Q: The target is a pectinesterase inhibitor domain-containing protein from Jatropha curcas: MSSKFFYFALFLAMISTSHQASEFVTQSCAKTLFKDLCTTALESSSPTDLEGLTKDALNVLSTNGTERVKLSSELQETASDPNVKEVLVECSKAYEGVTKKLKDSAAAFDSKAYGDLTKWVTAAMTGSQKCSEAFKAKPDITSPLAAANTEYNKLCNIVFAFFNILAKS

The starting design is a 79-residue minibinder: MEEPKEKLKEILEEYEDENVEEILEEIEEIEELDEEELQELANNIIFIIRKNSDYSPGGFKELSDKVDEVLELLDELAQ

In silico complex, binder last:
Amino acid sequence: MSSKFFYFALFLAMISTSHQASEFVTQSCAKTLFKDLCTTALESSSPTDLEGLTKDALNVLSTNGTERVKLSSELQETASDPNVKEVLVECSKAYEGVTKKLKDSAAAFDSKAYGDLTKWVTAAMTGSQKCSEAFKAKPDITSPLAAANTEYNKLCNIVFAFFNILAKS
Amino acid sequence: MEEPKEKLKEILEEYEDENVEEILEEIEEIEELDEEELQELANNIIFIIRKNSDYSPGGFKELSDKVDEVLELLDELAQ
Repeated sequence: MSSKFFYFALFLAMISTSHQASEFVTQSCAKTLFKDLCTTALESSSPTDLEGLTKDALNVLSTNGTERVKLSSELQETASDPNVKEVLVECSKAYEGVTKKLKDSAAAFDSKAYGDLTKWVTAAMTGSQKCSEAFKAKPDITSPLAAANTEYNKLCNIVFAFFNILAKS
Repeated sequence: MEEPKEKLKEILEEYEDENVEEILEEIEEIEELDEEELQELANNIIFIIRKNSDYSPGGFKELSDKVDEVLELLDELAQ
């Protein structure tokens, strides 16, 4: 075997290690509706069980929610259409309480506050729905938050799928 | 026979949710949905169930059983 094949194999192993989800993450994500997003979002997670993976998913959801609030604020600053700005303000209001609550979701998971967690994640999706409806009420504009809301809602459903599996085990 | 569709409709008709009627219409057209549309339908059904459920420990198990039933019915219909 030539040294070039050896270095190529090492290079592939390094790429695989840094950019691939573990087999456990991949198998767990296969049980969700959004396998590709789940695997990508959790590729850096190294859990020992589904509880650990679910806690990591809650942290990912929390970070994504904070980024969504930041995006809405940045879009408010740059939007030239006052109708778009108005709806962005409504979206930020719809996000506010739940985004703050989800920052503590991993700690709540450790204390087994599953009822509260489910309510918080459900409220997060309701906030996304309110934002989408506000844009739909103005048919002449396209939502600059549509992709962010869709991704956030998919992450919410990944968390719910893991809760569902944990409830059966 | 449309047994899985009827079971889905029975599940959804238990809820007094404003989005139920639209979802019932989508269920009638389920064979015409592509994979992304089917995943969105499943997401919307499950959201209605979660929004209207009891989150006490006993209620959480019942929620999980109902979500699993919905996913099985949708998988049967997507074949």

How does it sit?

A: Its third and fourth helices and the loop between them lie against target helices, while binder Gln39 and Ala42 meet the target loop at Leu33. All structures and outcomes here are computed predictions, untested by experiment.

Q: Binder Phe47 rests on target Thr122 and Met125, and Val67 grazes target Asn164. Do p.Phe47Lys and p.Val67Thr together leave the target bound more firmly?

A: No, less firmly, the prediction says, and no reliable pose emerges. Losing nonpolar surface may be responsible, though neither change is isolated.

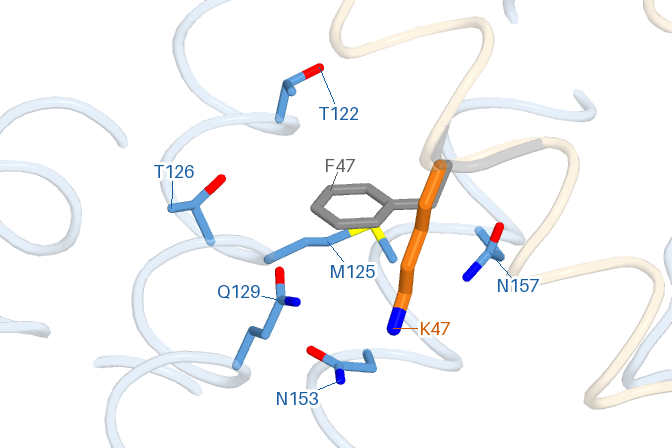
The p.Phe47Lys change, overlaid on the earlier pose near target Thr122 and Met125, with the old side chain gray, the new orange and target residues blue. Throughout, dashed lines are the polar contacts of just the one model drawn; some don't hold up in repeat predictions, and the text doesn't count them.

Q: Binder Arg50 lies against target Phe160. Tyr55 covers target Gly115, Thr118 and Lys119 and hydrogen-bonds to Thr122. Do p.Arg50Lys and p.Tyr55Phe make the binder stickier?

A: No, it is predicted to be less sticky, and its placement is uncertain. Removing either the tyrosine hydroxyl or arginine's flat guanidinium group could matter.

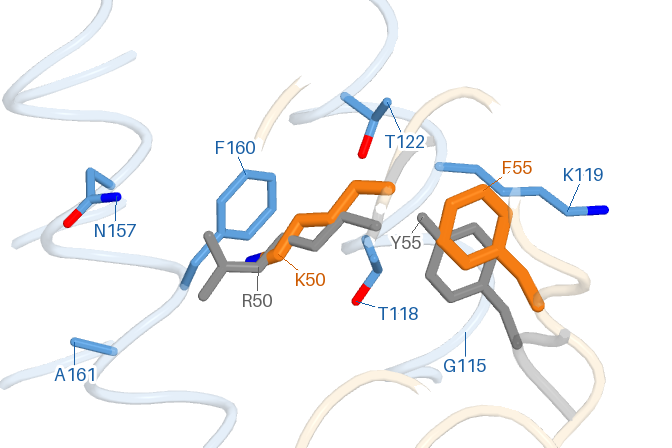
The p.Tyr55Phe and p.Arg50Lys changes near target Thr118, Thr122 and Phe160.

Q: Binder Ser64 hydrogen-bonds to target Asn164. Does p.Ser64Trp render the binder less effective?

A: Yes, less effective in the model, with no dependable pose. Tryptophan may be too bulky to preserve that bond.

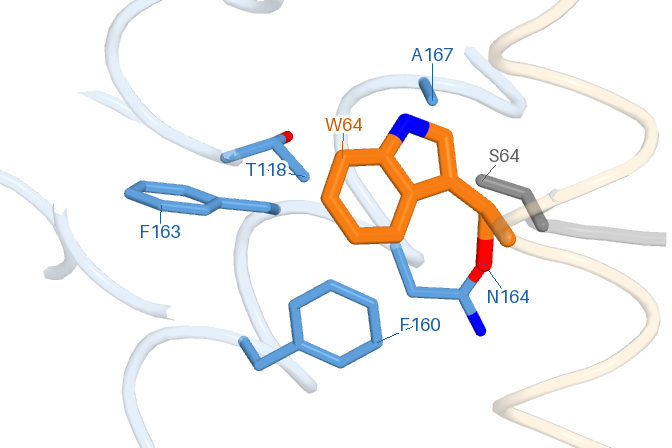
The p.Ser64Trp change near target Phe160, Asn164 and Ala167.

Q: Binder Asn43 hydrogen-bonds to target Asn157, as Ser64 does to Asn164. With p.Asn43Ser and p.Ser64His, would binding suffer?

A: No, predicted binding actually improves, making this the best design so far. Ser43 only brushes the target, while His64 keeps the hydrogen bond and packs against target Asn164 and Ala167. That suggests histidine helps, though the changes come together.

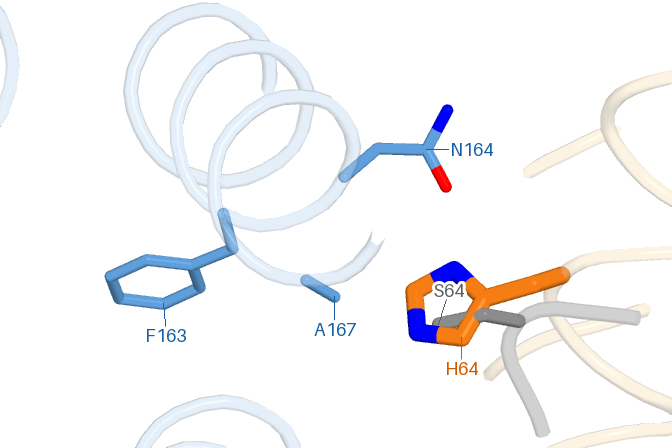
The p.Ser64His change beside target Asn164 and Ala167.

Q: Binder Lys51 hydrogen-bonds to target Gln129, and Asp68 forms a salt bridge with target Lys168. Should p.Lys51Tyr with p.Asp68Leu be considered a gain-of-binding variant?

A: No, it loses predicted binding heavily and cannot be placed reliably. Giving up either polar pairing could be the cause.

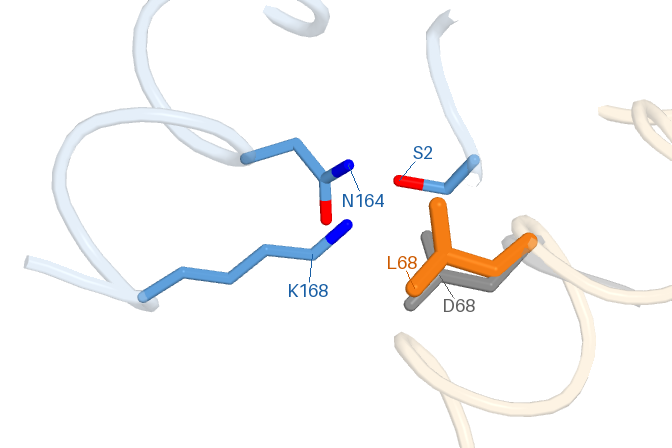
The p.Asp68Leu change, overlaid on the earlier pose near target Asn164 and Lys168.

Q: Binder Glu35 has no lasting target contact, and Leu63 just reaches target Thr118. Is p.Glu35Val with p.Leu63Asp a gain, a loss or neutral?

A: Neutral, as computed, so neither is kept. Neither new residue holds a contact, although binder Phe60 now meets target Thr118. Both positions seem peripheral in this design.

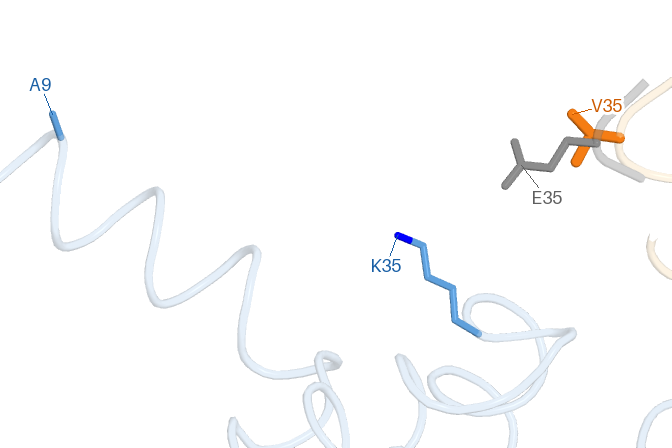
The p.Glu35Val change with target Ala9 and Lys35.

Q: Binder Ala42 sits against target Leu33. Does p.Ala42Ser give a firmer hold than the best design so far?

A: No, the predicted hold is far weaker, and the pose is unresolved. A hydroxyl may be poorly accommodated against nonpolar leucine.

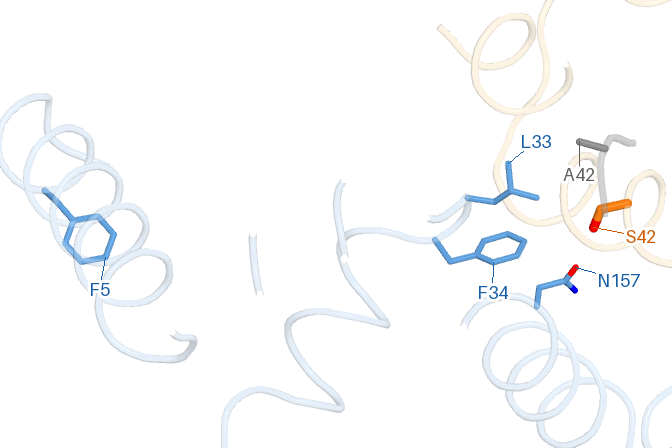
The p.Ala42Ser change near target Leu33 and Phe34.

Q: Binder Ser43 skims target Leu33, Phe34 and Asn157, while Leu74 makes no steady contact. Do p.Ser43Met and p.Leu74Ile make the binder stickier?

A: Yes, stickier by prediction, and both carry forward. Met43 packs against target Phe34, Asn153, Lys154 and Asn157, and binder Glu36 and Glu40 gain salt bridges to Lys154. Ile74 still has no steady contact, so methionine filling space is the likelier explanation.

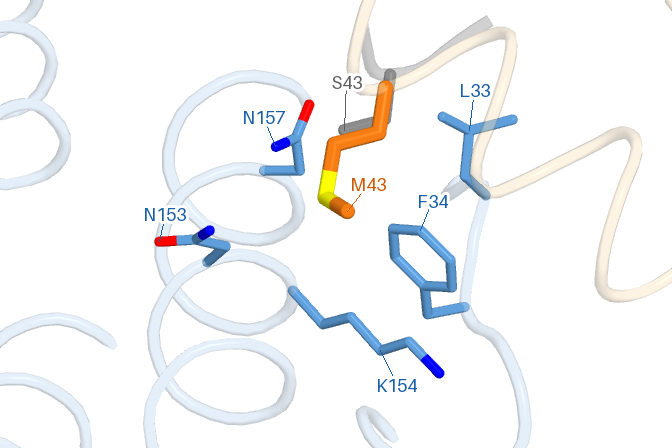
The p.Ser43Met change among target Phe34, Asn153, Lys154 and Asn157.

Q: Binder Phe47 now spans target Thr122, Met125, Thr126 and Gln129. Does p.Phe47Gly make the binder less effective?

A: Yes, far less effective in the model. Gly47 makes no lasting contact, and binder Glu40 and Met43 lose target Lys154, although Arg50 gains target Thr118. The ring probably anchors the helix, which glycine may also destabilize.

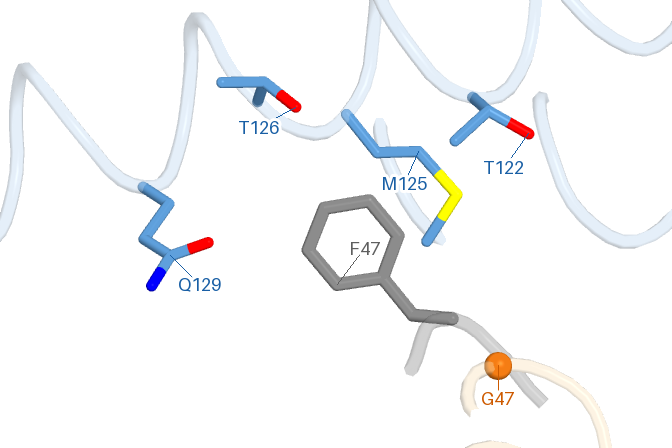
The p.Phe47Gly change opposite target Thr122, Met125, Thr126 and Gln129.

Q: Binder Leu71 touches target Leu33. Would binding suffer with p.Leu71His?

A: No, it is expected to hold steady, and Leu71 stays. Histidine also packs against Leu33, which may suffice. A new hydrogen bond from binder Asn19 to target Glu133 brings no evident benefit.

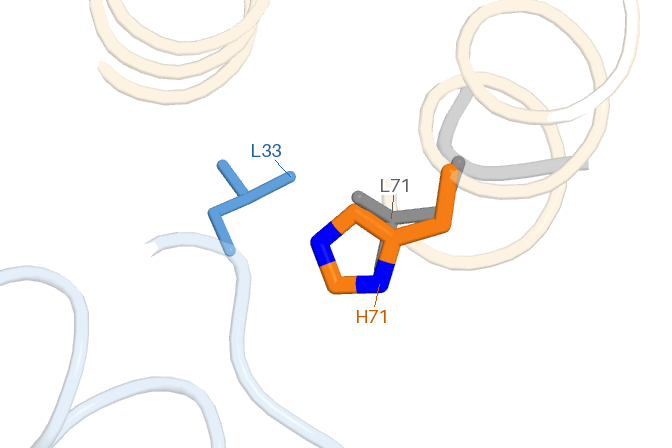
The p.Leu71His change beside target Leu33.

Q: Binder Lys51 now lightly touches target Thr122 and Gln129. His64 bonds to target Asn164 and packs against it and Ala167. Does p.Lys51Tyr with p.His64Trp gain binding?

A: No, it loses predicted binding. Tyr51 grazes target Thr122 and Thr126. Trp64 lies on target Ala167 and Lys168, but both position 64 and binder Asp68 lose hydrogen bonds to Asn164. This fits the earlier tryptophan result, though Tyr51 may contribute.

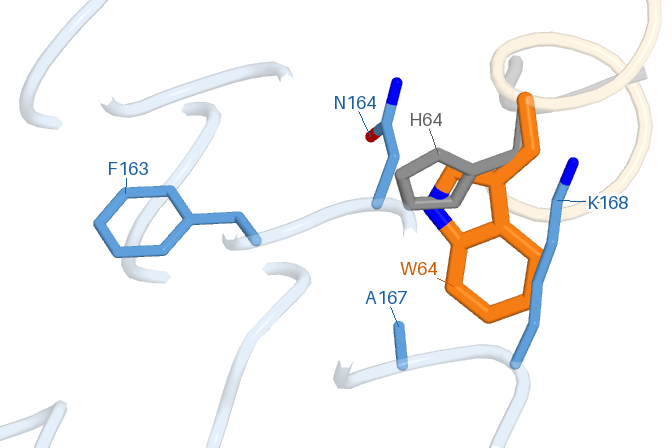
The p.His64Trp change near target Asn164, Ala167 and Lys168.

Q: Returning to binder Leu71, against target Leu33, how would you label p.Leu71Met?

A: Neutral in the prediction, so it is not adopted. Methionine keeps the contact, and binder Lys51 settles against target Thr122. Position 71 appears to accept varied side chains.

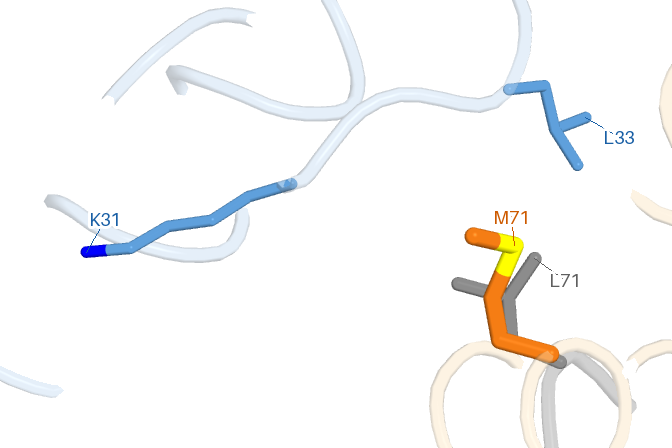
The p.Leu71Met change near target Lys31 and Leu33.

Q: Binder Arg50 leans on target Phe160. Does p.Arg50Met leave the target more firmly bound?

A: Yes, more firmly in the model, and this becomes the best design so far. Met50 reaches target Thr122, Met125 and Phe160, while binder Ile46, Leu63 and Val67 also close on Phe160. An uncharged chain probably suits this largely nonpolar patch better than arginine or lysine.

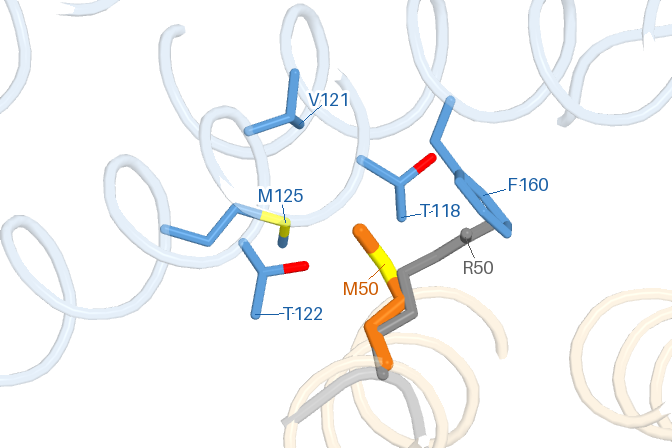
The p.Arg50Met change among target Thr122, Met125 and Phe160.

Q: Binder Gln39 hydrogen-bonds to the target's Leu33 backbone and touches Phe34. Binder Phe60 contacts target Tyr114, Gly115, Thr118 and Ala167. Do p.Gln39Arg and p.Phe60Met make it stickier?

A: Yes, it is predicted to be stickier, and both are kept. Arg39 retains the bond and packs against Leu33 and Phe34, and binder Glu40 also gains Phe34. Met60 keeps only Gly115 and Thr118, and binder Tyr55 loses its bond to target Thr122. Better coverage of the loop may outweigh those losses, but neither change is isolated.

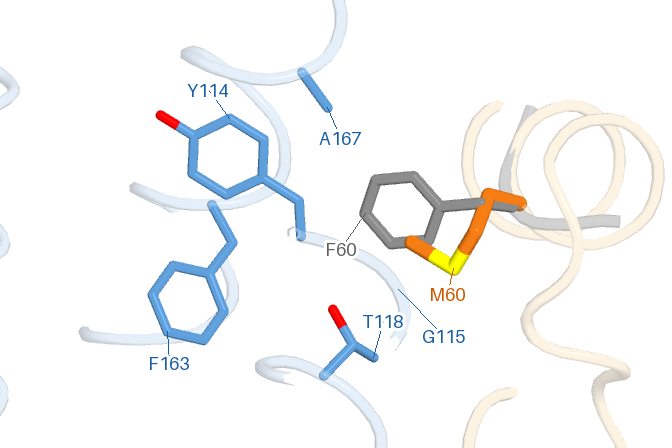
The p.Phe60Met change near target Tyr114, Gly115, Thr118 and Ala167.

Q: Binder Met60 rests on target Gly115 and Thr118, and Asp68 pairs with target Lys168. Do p.Met60Glu and p.Asp68Tyr make the binder less effective?

A: Yes, less effective as modelled. Glu60 scarcely reaches Gly115, and Tyr68 only grazes Lys168. Binder Tyr55 loses Gly115, and His64 loses target Ala167. Both weaker packing and the missing salt bridge could contribute.

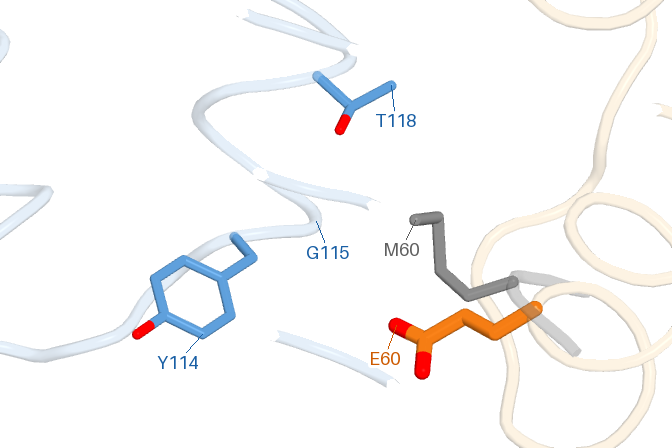
The p.Met60Glu change near target Tyr114, Gly115 and Thr118.

Q: Binder Ala42 and Leu71 both contact target Leu33. Would binding suffer with p.Ala42Gly and p.Leu71His?

A: No, predicted binding holds steady, and neither is retained. Gly42 hardly meets Leu33, but His71 touches it and target Thr32, and binder Ile74 reaches Leu33 too, perhaps compensating. Binder Tyr55 regains its bond to target Thr122, while Asn19 loses its bond to target Glu133. Position 42 seems to tolerate shrinking better than an added hydroxyl.

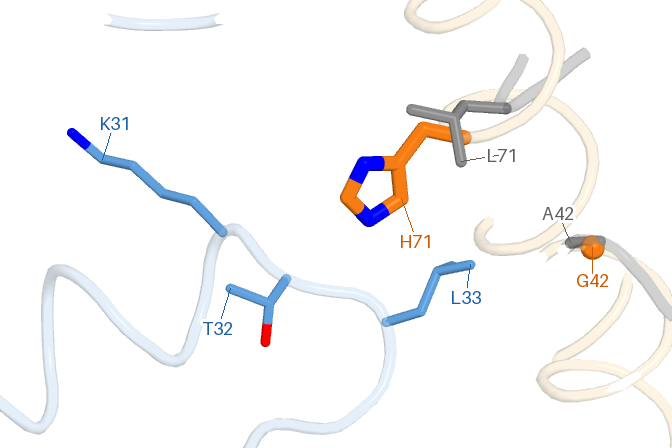
The p.Leu71His and p.Ala42Gly changes around target Thr32 and Leu33.

Q: Which design is best overall?

A: The one carrying p.Gln39Arg, p.Asn43Met, p.Arg50Met, p.Phe60Met, p.Ser64His and p.Leu74Ile. It is predicted to bind far better than the start, with a confidently modelled interface.

Its sequence is: MEEPKEKLKEILEEYEDENVEEILEEIEEIEELDEEELRELAMNIIFIIMKNSDYSPGGMKELHDKVDEVLELIDELAQ

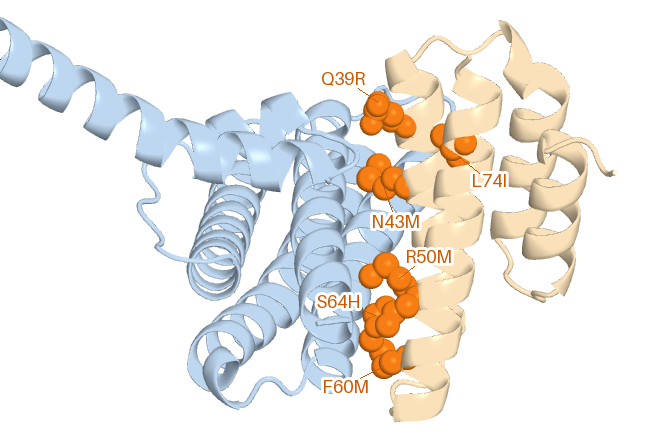
The final complex, with the target pale blue, the binder pale orange and side chains differing from the start as orange spheres.

Q: What does this target want from a binder?

A: The predictions favor a nonpolar center, with binder Phe47 over target Met125 and Thr126, and Met50, supported by Ile46, Leu63 and Val67, on target Phe160. Near the target's Leu33 and Phe34, they favor a small residue without a hydroxyl at binder position 42 and, on evidence from paired changes, Met43 and Arg39. Binder position 71 is tolerant.

Around that center, the best design has Tyr55 and Met60 over target Gly115 and Thr118, His64 bonding to target Asn164, and acidic residues at 36, 40 and 68 facing target Lys154 and Lys168.

The predictions argue against glycine at binder position 47, serine at 42 and tryptophan at 64. Lysine at 47, glutamate at 60, tyrosine at 51 and replacing Asp68 or Tyr55 also look unfavorable, though each appears only alongside another change.